# Fitting an antibody to a DUF2218 protein

The starting design is an antibody Fv that sits across helices and adjoining loops of its target, a DUF2218 domain-containing protein from Alphaproteobacteria. Every structure and outcome here is computed, with no binding measured.

Target: MTETLTYQTGTFTTDHASKYLQQLCKHFAHKIEVEYDPSSARMALPTGPATLAADGDRLTARISGADDAALDRARHIIDDHLKRFAHRENFEAMDWQAA

Starting design: VH: EVQLVQSGAEVKKPGESLKISCKGSGYNFIHYRIGWVRQMPGKGLEWMGIINIFLPSKRYSPSFQGQVTISADKSITTAYLQWSSLKASDTAMYYCAREGEDIFADFDYWGQGTLVTVSS VL: DIVMTQTPLSSPVTLGQPASISCRSSQSLVDDDGFIDLSWLQQRPGQPPRLLIYKVSIRASGVPDRFSGSGAGTDFTLKISRVEAEDVGVYYCMQDLQTPPTFGGGTKVEIK

Predicted starting complex, target first:
Amino acid sequence: MTETLTYQTGTFTTDHASKYLQQLCKHFAHKIEVEYDPSSARMALPTGPATLAADGDRLTARISGADDAALDRARHIIDDHLKRFAHRENFEAMDWQAA
Amino acid sequence: EVQLVQSGAEVKKPGESLKISCKGSGYNFIHYRIGWVRQMPGKGLEWMGIINIFLPSKRYSPSFQGQVTISADKSITTAYLQWSSLKASDTAMYYCAREGEDIFADFDYWGQGTLVTVSS
Amino acid sequence: DIVMTQTPLSSPVTLGQPASISCRSSQSLVDDDGFIDLSWLQQRPGQPPRLLIYKVSIRASGVPDRFSGSGAGTDFTLKISRVEAEDVGVYYCMQDLQTPPTFGGGTKVEIK
């Protein structure tokens, strides 16, 4: 059985891109494998590897999955936790695009 | 429906090897981590470890590191817990469990348990 | 490891009456961002555990609303507003803020 990955990229424009990257990684690190610094991250989501990047006022997430259900779960994992950290900005979801 | 079906009860002697199984169905097996929990007779629950099937990777409780091996075969949607040399103190019920949709909802579905009895 | 201490060890209750189970952690379960990873499990006699509550107070799918969770810091409570016969079993709290995840020793709920 061969797993072919598809990718999506989400973006969120915010003055706090690095802060949110680090908050996400800190919370996920006790649950999954995470490597991060203030500007980049790799996370071993159960649906497939994901990366984050903070570049100026842009937070970018690149998720992967074998099917649409995996990508949907990955989007919800990231969006739901960002909602908590970015509540003052009325964040609901990243702008997700096919990679 | 999500199901985790474990292999049947085992009666073993000290020093024997054992590999018990946990077959997942009703969901995409590789997208959810599988953990193992021990319950000694009349006692509470102990987390043993967890496997990320996709990556793959695994993490163990320090109490079980080097004592057991957790593995999976994604082609048959099955996770495993394995001992190379059983001890009488390994007598317990062993559960597999799946992580939840929210990765902070630990263990939303559980297998029925596999009773392992180790006696001379 | 974070030690989880449950009280009482046994809670005999009359049908239709409330039950309250306490769980205390050896250190705060609140991280720097106010996040708490505390769950409650139910194990009916002869059955595997079942997730009841996660994130302190969120009921898992299919869990009746008579179960509620609360707490902060080191002190957490599971309440059953009206105990039914099917609620007999052992209840465990669980933290997963730090590896390894750890469980309380359990509280047996039984009908008297």

Numbering is sequential along each chain, and antibody residues are marked heavy or light.

Heavy I103 and F104 rest against target F28 and its surroundings. Heavy D106, light D37 and light D96 form salt bridges with target K31, while heavy E99 and E101 pair with target R73. Heavy F54 and L55 cover the target loop from A44 to P49.

## Around the target's helices

If you tried light D to L at position 33 and G to E at position 34, what outcome for binding would you anticipate?

Prediction: Essentially no change, so the starting design remains the current lead. Light L33 trades a hydrogen bond to target Q23 for packing against Q23 and H27, and still meets target F85. Light E34 loses glycine's backbone bond to target R84, and light D31 loses its bond to target H27. The added packing may offset these losses.

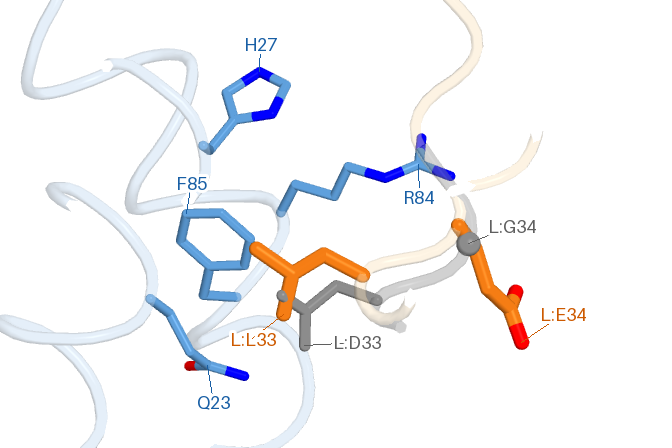
Light D to L at position 33 and G to E at position 34, with old side chains gray, new ones orange and target Q23, H27, R84 and F85 blue. Only one of the repeated predictions is pictured each time, with dashes for its possible hydrogen bonds; the text goes by what most predictions agree on, which may be fewer bonds.

Would swapping the current lead for the variant with heavy D to E at position 102, light D to Y at position 37 and light K to T at position 55 improve our hit?

Prediction: No, a setback. The variant cannot be placed reliably, so its contacts are unknown. Heavy D102 and light K55 only graze target H81, which makes removing light D37's salt bridge to target K31 the likelier cause.

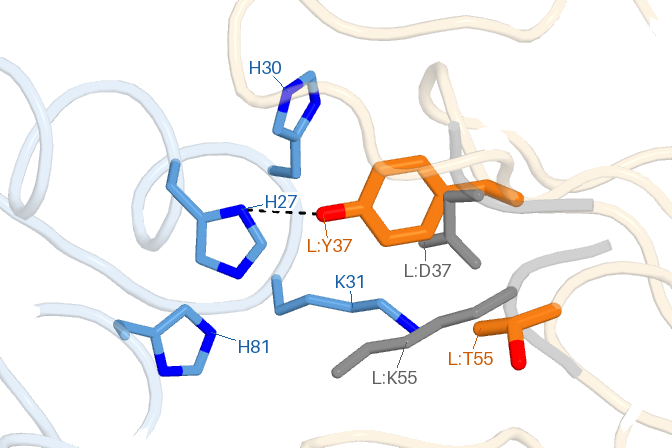
Light D to Y at position 37 and K to T at position 55, with target K31 and H81.

Is binding impaired by heavy H to F at position 31, Y to F at position 32 and F to M at position 104?

Prediction: Yes, impaired, with no dependable pose. In the current lead, heavy H31 meets target T47 and A70, heavy Y32 meets target R73, and heavy F104 nestles among target H27, F28, K31 and H81. Flexible methionine may replace that last ring poorly, though its effect is not isolated.

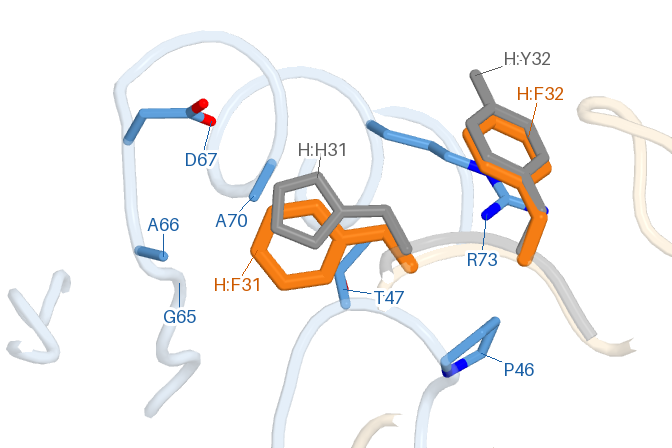
Heavy H to F at position 31 and Y to F at position 32, overlaid on the earlier pose near target T47, A70 and R73.

What would you anticipate from heavy Y to P at position 32, heavy R to Q at position 33 and light D to I at position 37?

Prediction: A decline, and the placement is uncertain. Proline removes the ring lying against target R73, glutamine shortens a side chain that reaches target K31's backbone, and isoleucine cannot pair with that lysine's charge. The blame cannot be apportioned.

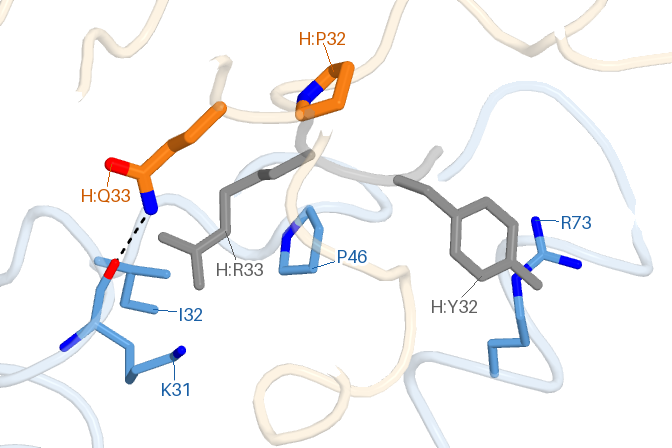
Heavy Y to P at position 32 and R to Q at position 33, with target K31, P46 and R73.

Would heavy Y to L at position 32, light D to I at position 33 and light L to M at position 97 improve our hit?

Prediction: No, a setback, without a trustworthy pose. Light L97 only brushes target H30, and light position 33 has already accepted leucine. Suspicion falls on losing heavy Y32's flat ring against target R73, or on isoleucine's branching near the backbone.

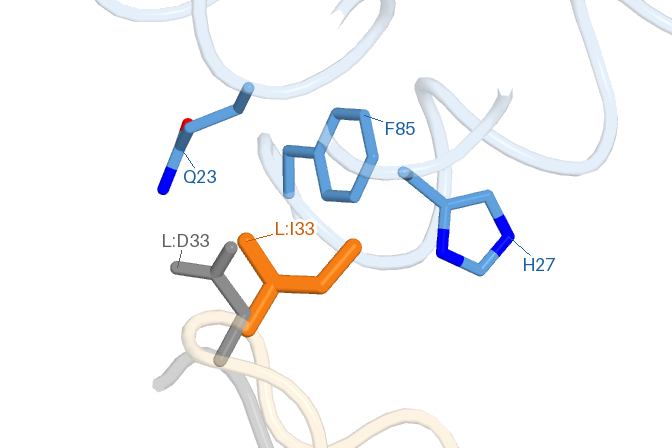
Light D to I at position 33, with target Q23, H27 and F85.

Is binding impaired by heavy E to Q at position 99, heavy D to P at position 106 and light D to N at position 96?

Prediction: Yes, impaired, and no clear arrangement emerges. Each mutation removes a negative charge: heavy E99 pairs with target R73, and the aspartates with target K31. Their combined loss may be too much, and proline may also distort the loop.

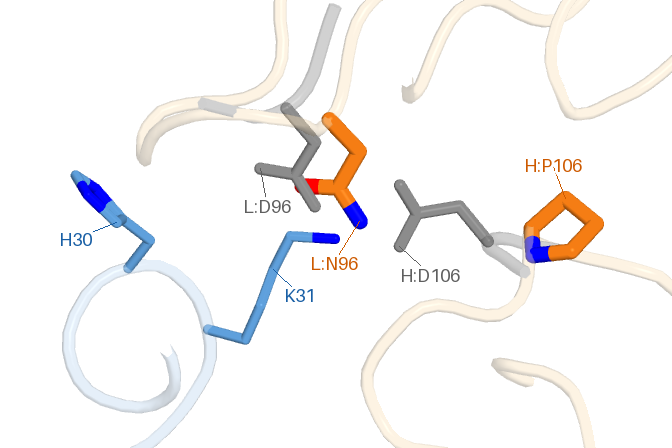
Light D to N at position 96 and heavy D to P at position 106, with target H30 and K31.

If you tried heavy H to W at position 31 and light D to K at position 96, what would you anticipate?

Prediction: A decline, with the pose unresolved. Tryptophan may crowd the space histidine occupies beside target T47 and A70. Lysine puts a positive charge where aspartate pairs with target K31, so repulsion is also plausible.

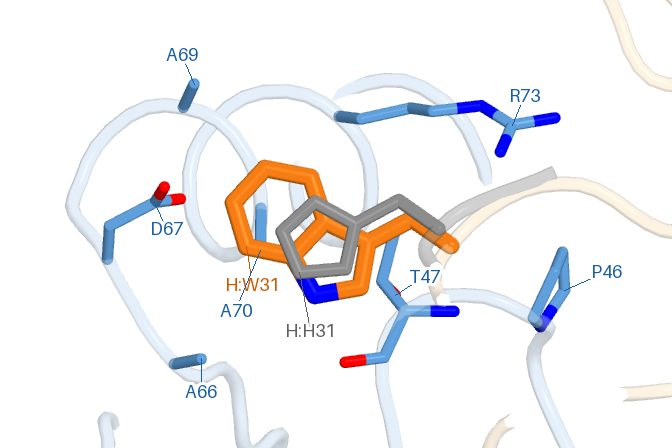
Heavy H to W at position 31, overlaid on the earlier pose near target T47, A70 and R73.

## The target's P46 loop and its surroundings

Would heavy F to Y at positions 54 and 104, with light G to D at position 34, improve our hit?

Prediction: No, a setback, leaving the new contacts unknown. Heavy F54 lies against nonpolar target L5, G48 and P49, and heavy F104 is closely surrounded, so added hydroxyls may fit poorly. Replacing light G34 could also disturb its backbone bond to target R84.

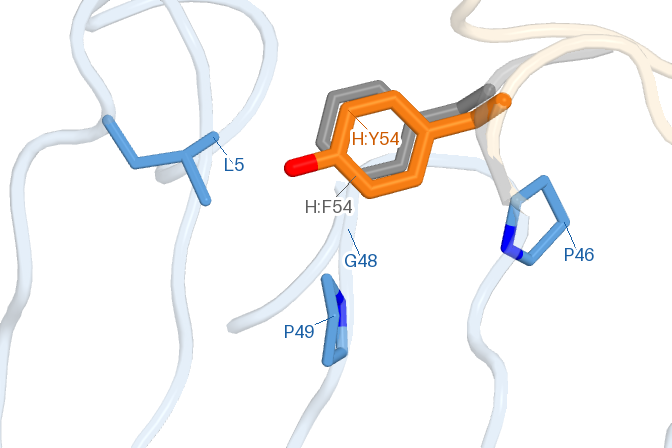
Heavy F to Y at position 54, with target L5, G48 and P49.

Is binding impaired by heavy N to D at position 52, S to M at position 57 and G to Y at position 100?

Prediction: Yes, impaired, with no reliable placement. Aspartate brings charge near target A44, L45 and P46, and methionine removes the hydroxyl bonded to target E33. Heavy G100 bonds to target R73 through its backbone, where a bulky tyrosine may lack room.

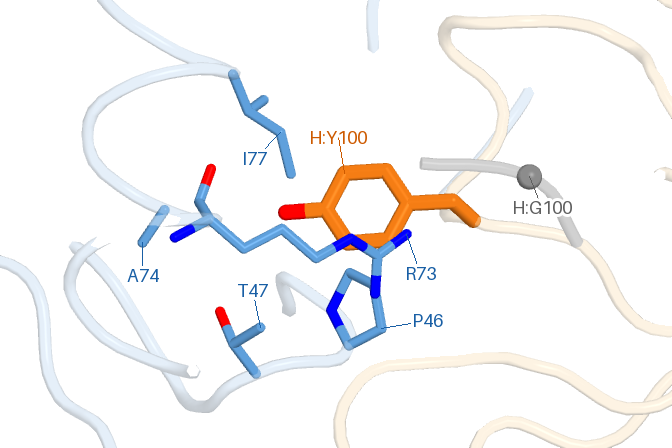
Heavy G to Y at position 100, overlaid on the earlier pose near target P46, R73 and I77.

What would you anticipate from heavy H to S at position 31 and L to Q at position 55?

Prediction: An improvement, and this variant becomes the current lead. Heavy S31 keeps the backbone bond to target R73 but gives up packing against target T47 and A70. Heavy Q55 touches target A44, as leucine does. The contacts do not explain the gain, though they suggest the histidine ring is dispensable.

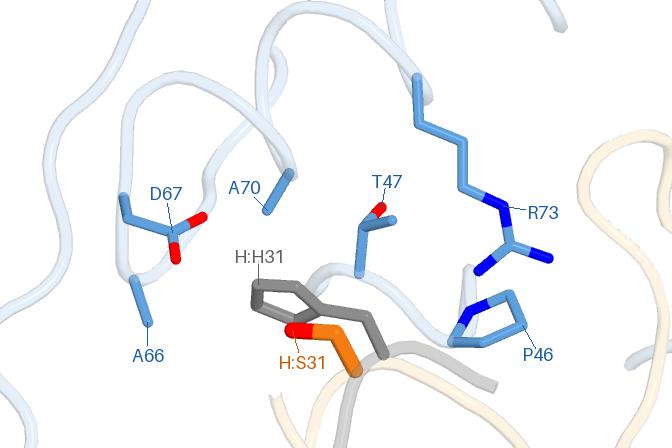
Heavy H to S at position 31, with target T47, A70 and R73.

Would heavy I to Y at position 30, heavy E to L at position 99 and light D to N at position 96 improve our hit?

Prediction: No, a setback. Heavy Y30 still meets target E3, but heavy L99 loses glutamate's contacts with target P46 and R73. Light N96 hydrogen-bonds to target K31 in place of a salt bridge. The bridges from light D32 to target K26 and light D37 to target K31 also vanish, as does heavy G100's bond to target R73. Weaker charge pairing is a likely cause.

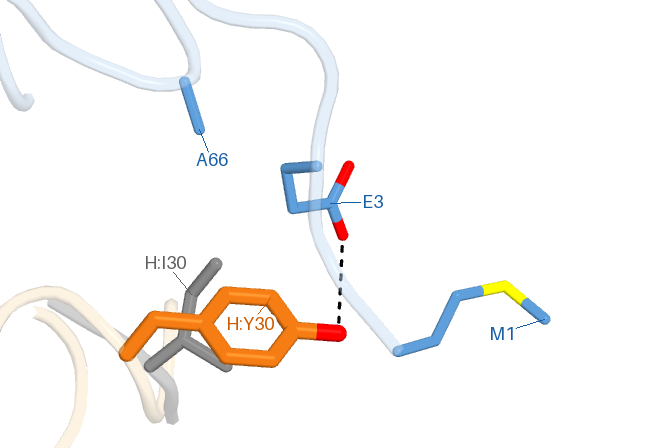
Heavy I to Y at position 30, with target M1, E3 and A66.

Is binding impaired by heavy R to Q at position 33, heavy F to I at position 54 and light T to L at position 99?

Prediction: Not at all; modelled binding is enhanced, and the current lead takes on all three mutations. Heavy Q33 stays against target P46 but drops the bond to target K31's backbone. Heavy I54 meets target T47 and G48, leaving L5 and P49, while heavy Q55 shifts from target A44 to a hydrogen bond with target E33. Light L99 makes no lasting contact. A better fit along the loop is plausible, but no single mutation earns the credit.

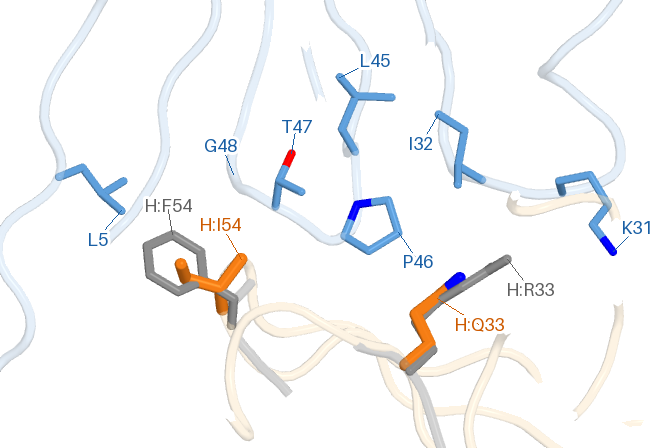
Heavy R to Q at position 33 and F to I at position 54, with target K31, P46, T47 and G48.

## Target K31, E33 and the flanking surfaces

If you tried light D to S at position 33, D to W at position 96 and Q to L at position 98, what would you anticipate?

Prediction: Essentially no change, so the current lead stays. Light S33 keeps contact with target F85 but loses the bond to target Q23, and light L98 remains peripheral. Light W96 gives up the salt bridge yet still lies against target K31 and bonds to target H30's backbone. That bridge appears dispensable here.

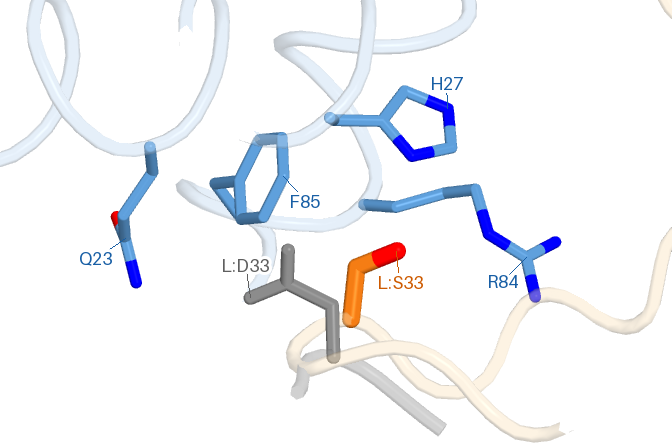
Light D to S at position 33, with target Q23 and F85.

Would heavy Y to W at position 32, heavy S to R at position 57 and light D to N at position 96 improve our hit?

Prediction: No, a setback. Heavy W32 stays against target R73, and heavy R57 gains a salt bridge to target E33. However, light N96 hardly reaches target K31, heavy R59 leaves target H30 and K31 for I32, and heavy I54 leaves target T47. Together these shifts may outweigh the new bridge.

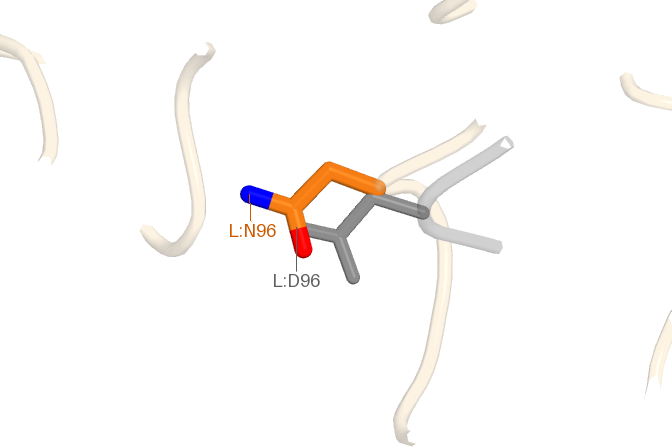
Light D to N at position 96, with the old binder overlaid on the new pose and no target residue near enough to draw.

Is binding impaired by heavy I to P at position 54, heavy I to L at position 103 and light F to Y at position 35?

Prediction: Yes, severely impaired. Heavy P54 loses the packing against target T47 and G48, while heavy Q55 loses its bond to target E33 and heavy I30 leaves target E3. Heavy L103 gains target I77 but loses a backbone bond to target K31. Light Y35 keeps the contacts with target H27 and R84. Proline may reshape its loop, though the other mutations could contribute.

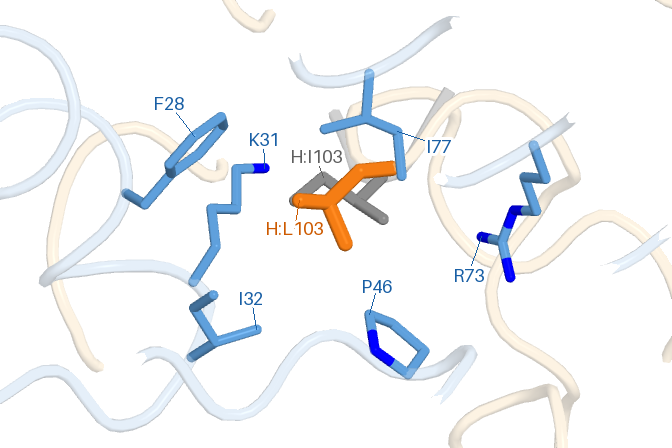
Heavy I to L at position 103, with target F28, K31, P46 and I77.

What would you anticipate from heavy Y to F at position 32 and Q to L at position 55?

Prediction: Essentially no change, and neither mutation is kept. Heavy F32 still rests against target R73, suggesting that tyrosine's hydroxyl matters little. Heavy L55 cannot keep glutamine's bond to target E33, and heavy E101 loses its bridge to target R73. A new bond from heavy N52 to target L45's backbone may compensate.

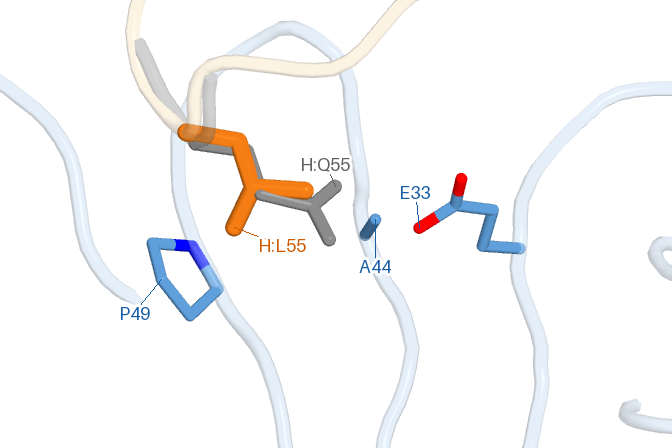
Heavy Q to L at position 55, with target E33, A44 and P49.

Would heavy P to S at position 56, S to L at position 57 and E to D at position 101 improve our hit?

Prediction: Yes, an improvement, making this variant the current lead. Heavy L57 lies against target E33, which serine only skims. Heavy Q55 moves from that glutamate to target A44 and P49, and heavy N52 bonds to target L45's backbone. Heavy S56 makes no stable contact but may relax the loop. The shorter heavy D101 keeps its backbone bond to target R73 without the salt bridge, and heavy D106's bridge to target K31 also goes. Closer loop packing plausibly outweighs these losses.

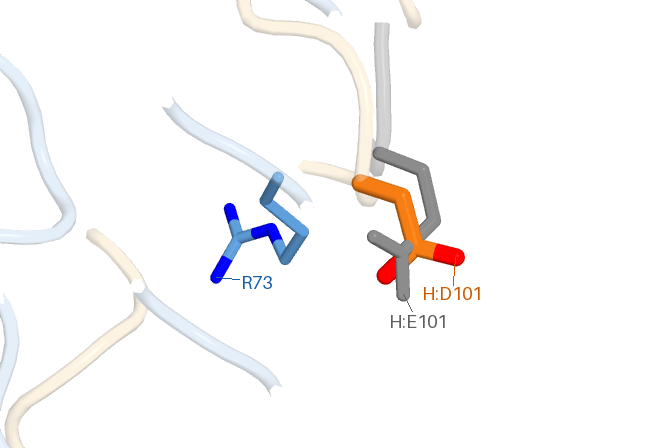
Heavy E to D at position 101, with target R73.

Is binding impaired by heavy Q to P at position 33, light D to A at position 33 and light D to L at position 96?

Prediction: No, modelled binding is preserved, and the current lead stays. Heavy P33 keeps the contact with target P46. Light A33 trades a backbone bond to target R84 for packing, while light L96 largely releases target K31. New contacts from heavy Q55 to target L45 and G48 may make up the difference.

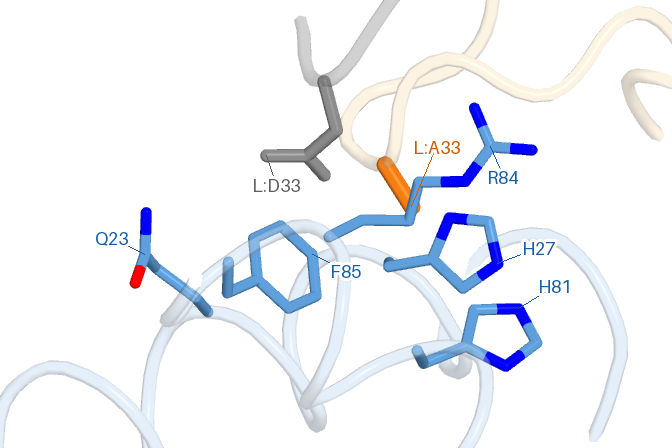
Light D to A at position 33, with target R84 and F85.

## The whole interface

The best design is predicted to be far better than the start. Its heavy chain carries the new residues S31, Q33, I54, Q55, S56, L57 and D101, and its light chain carries L99.

Final design: VH: EVQLVQSGAEVKKPGESLKISCKGSGYNFISYQIGWVRQMPGKGLEWMGIINIIQSLKRYSPSFQGQVTISADKSITTAYLQWSSLKASDTAMYYCAREGDDIFADFDYWGQGTLVTVSS VL: DIVMTQTPLSSPVTLGQPASISCRSSQSLVDDDGFIDLSWLQQRPGQPPRLLIYKVSIRASGVPDRFSGSGAGTDFTLKISRVEAEDVGVYYCMQDLQLPPTFGGGTKVEIK

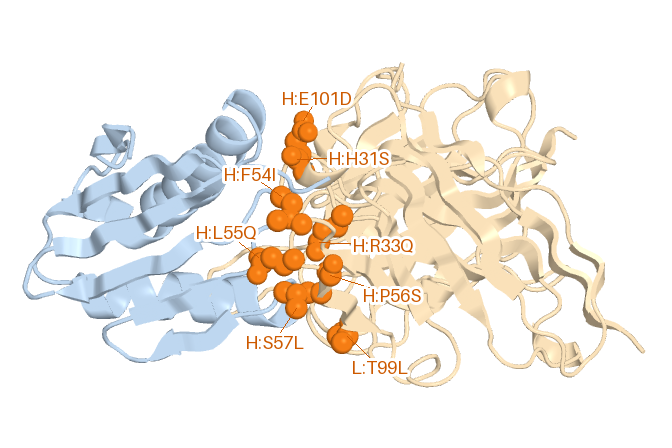
The final complex, with the target pale blue, the binder pale orange and side chains that differ from the start as orange spheres.

The predictions favor a hydrophobic center, with heavy I103 against target P46 and I77 and the rings of heavy F104 and light F35 against target H27 and H81. They favor keeping acidic light D37 opposite target K31 and light D32 opposite target K26. Target R73 is well served by tyrosine or phenylalanine at heavy position 32 and by backbone bonds from heavy S31 and D101. Along the target's loops, the favored combination is heavy N52 for backbone hydrogen bonds, with heavy I54, Q55 and L57 for packing.

Light position 33 accepts leucine, serine or alanine. Light position 96 accepts tryptophan or leucine, although every variant with asparagine or lysine there fares worse. The predictions also discourage proline at heavy position 54, large aromatics at heavy positions 31 and 100, replacing heavy F104, and neutralizing heavy E99 or light D37. Each warning comes from mutations made together, so it is less certain for any one mutation alone.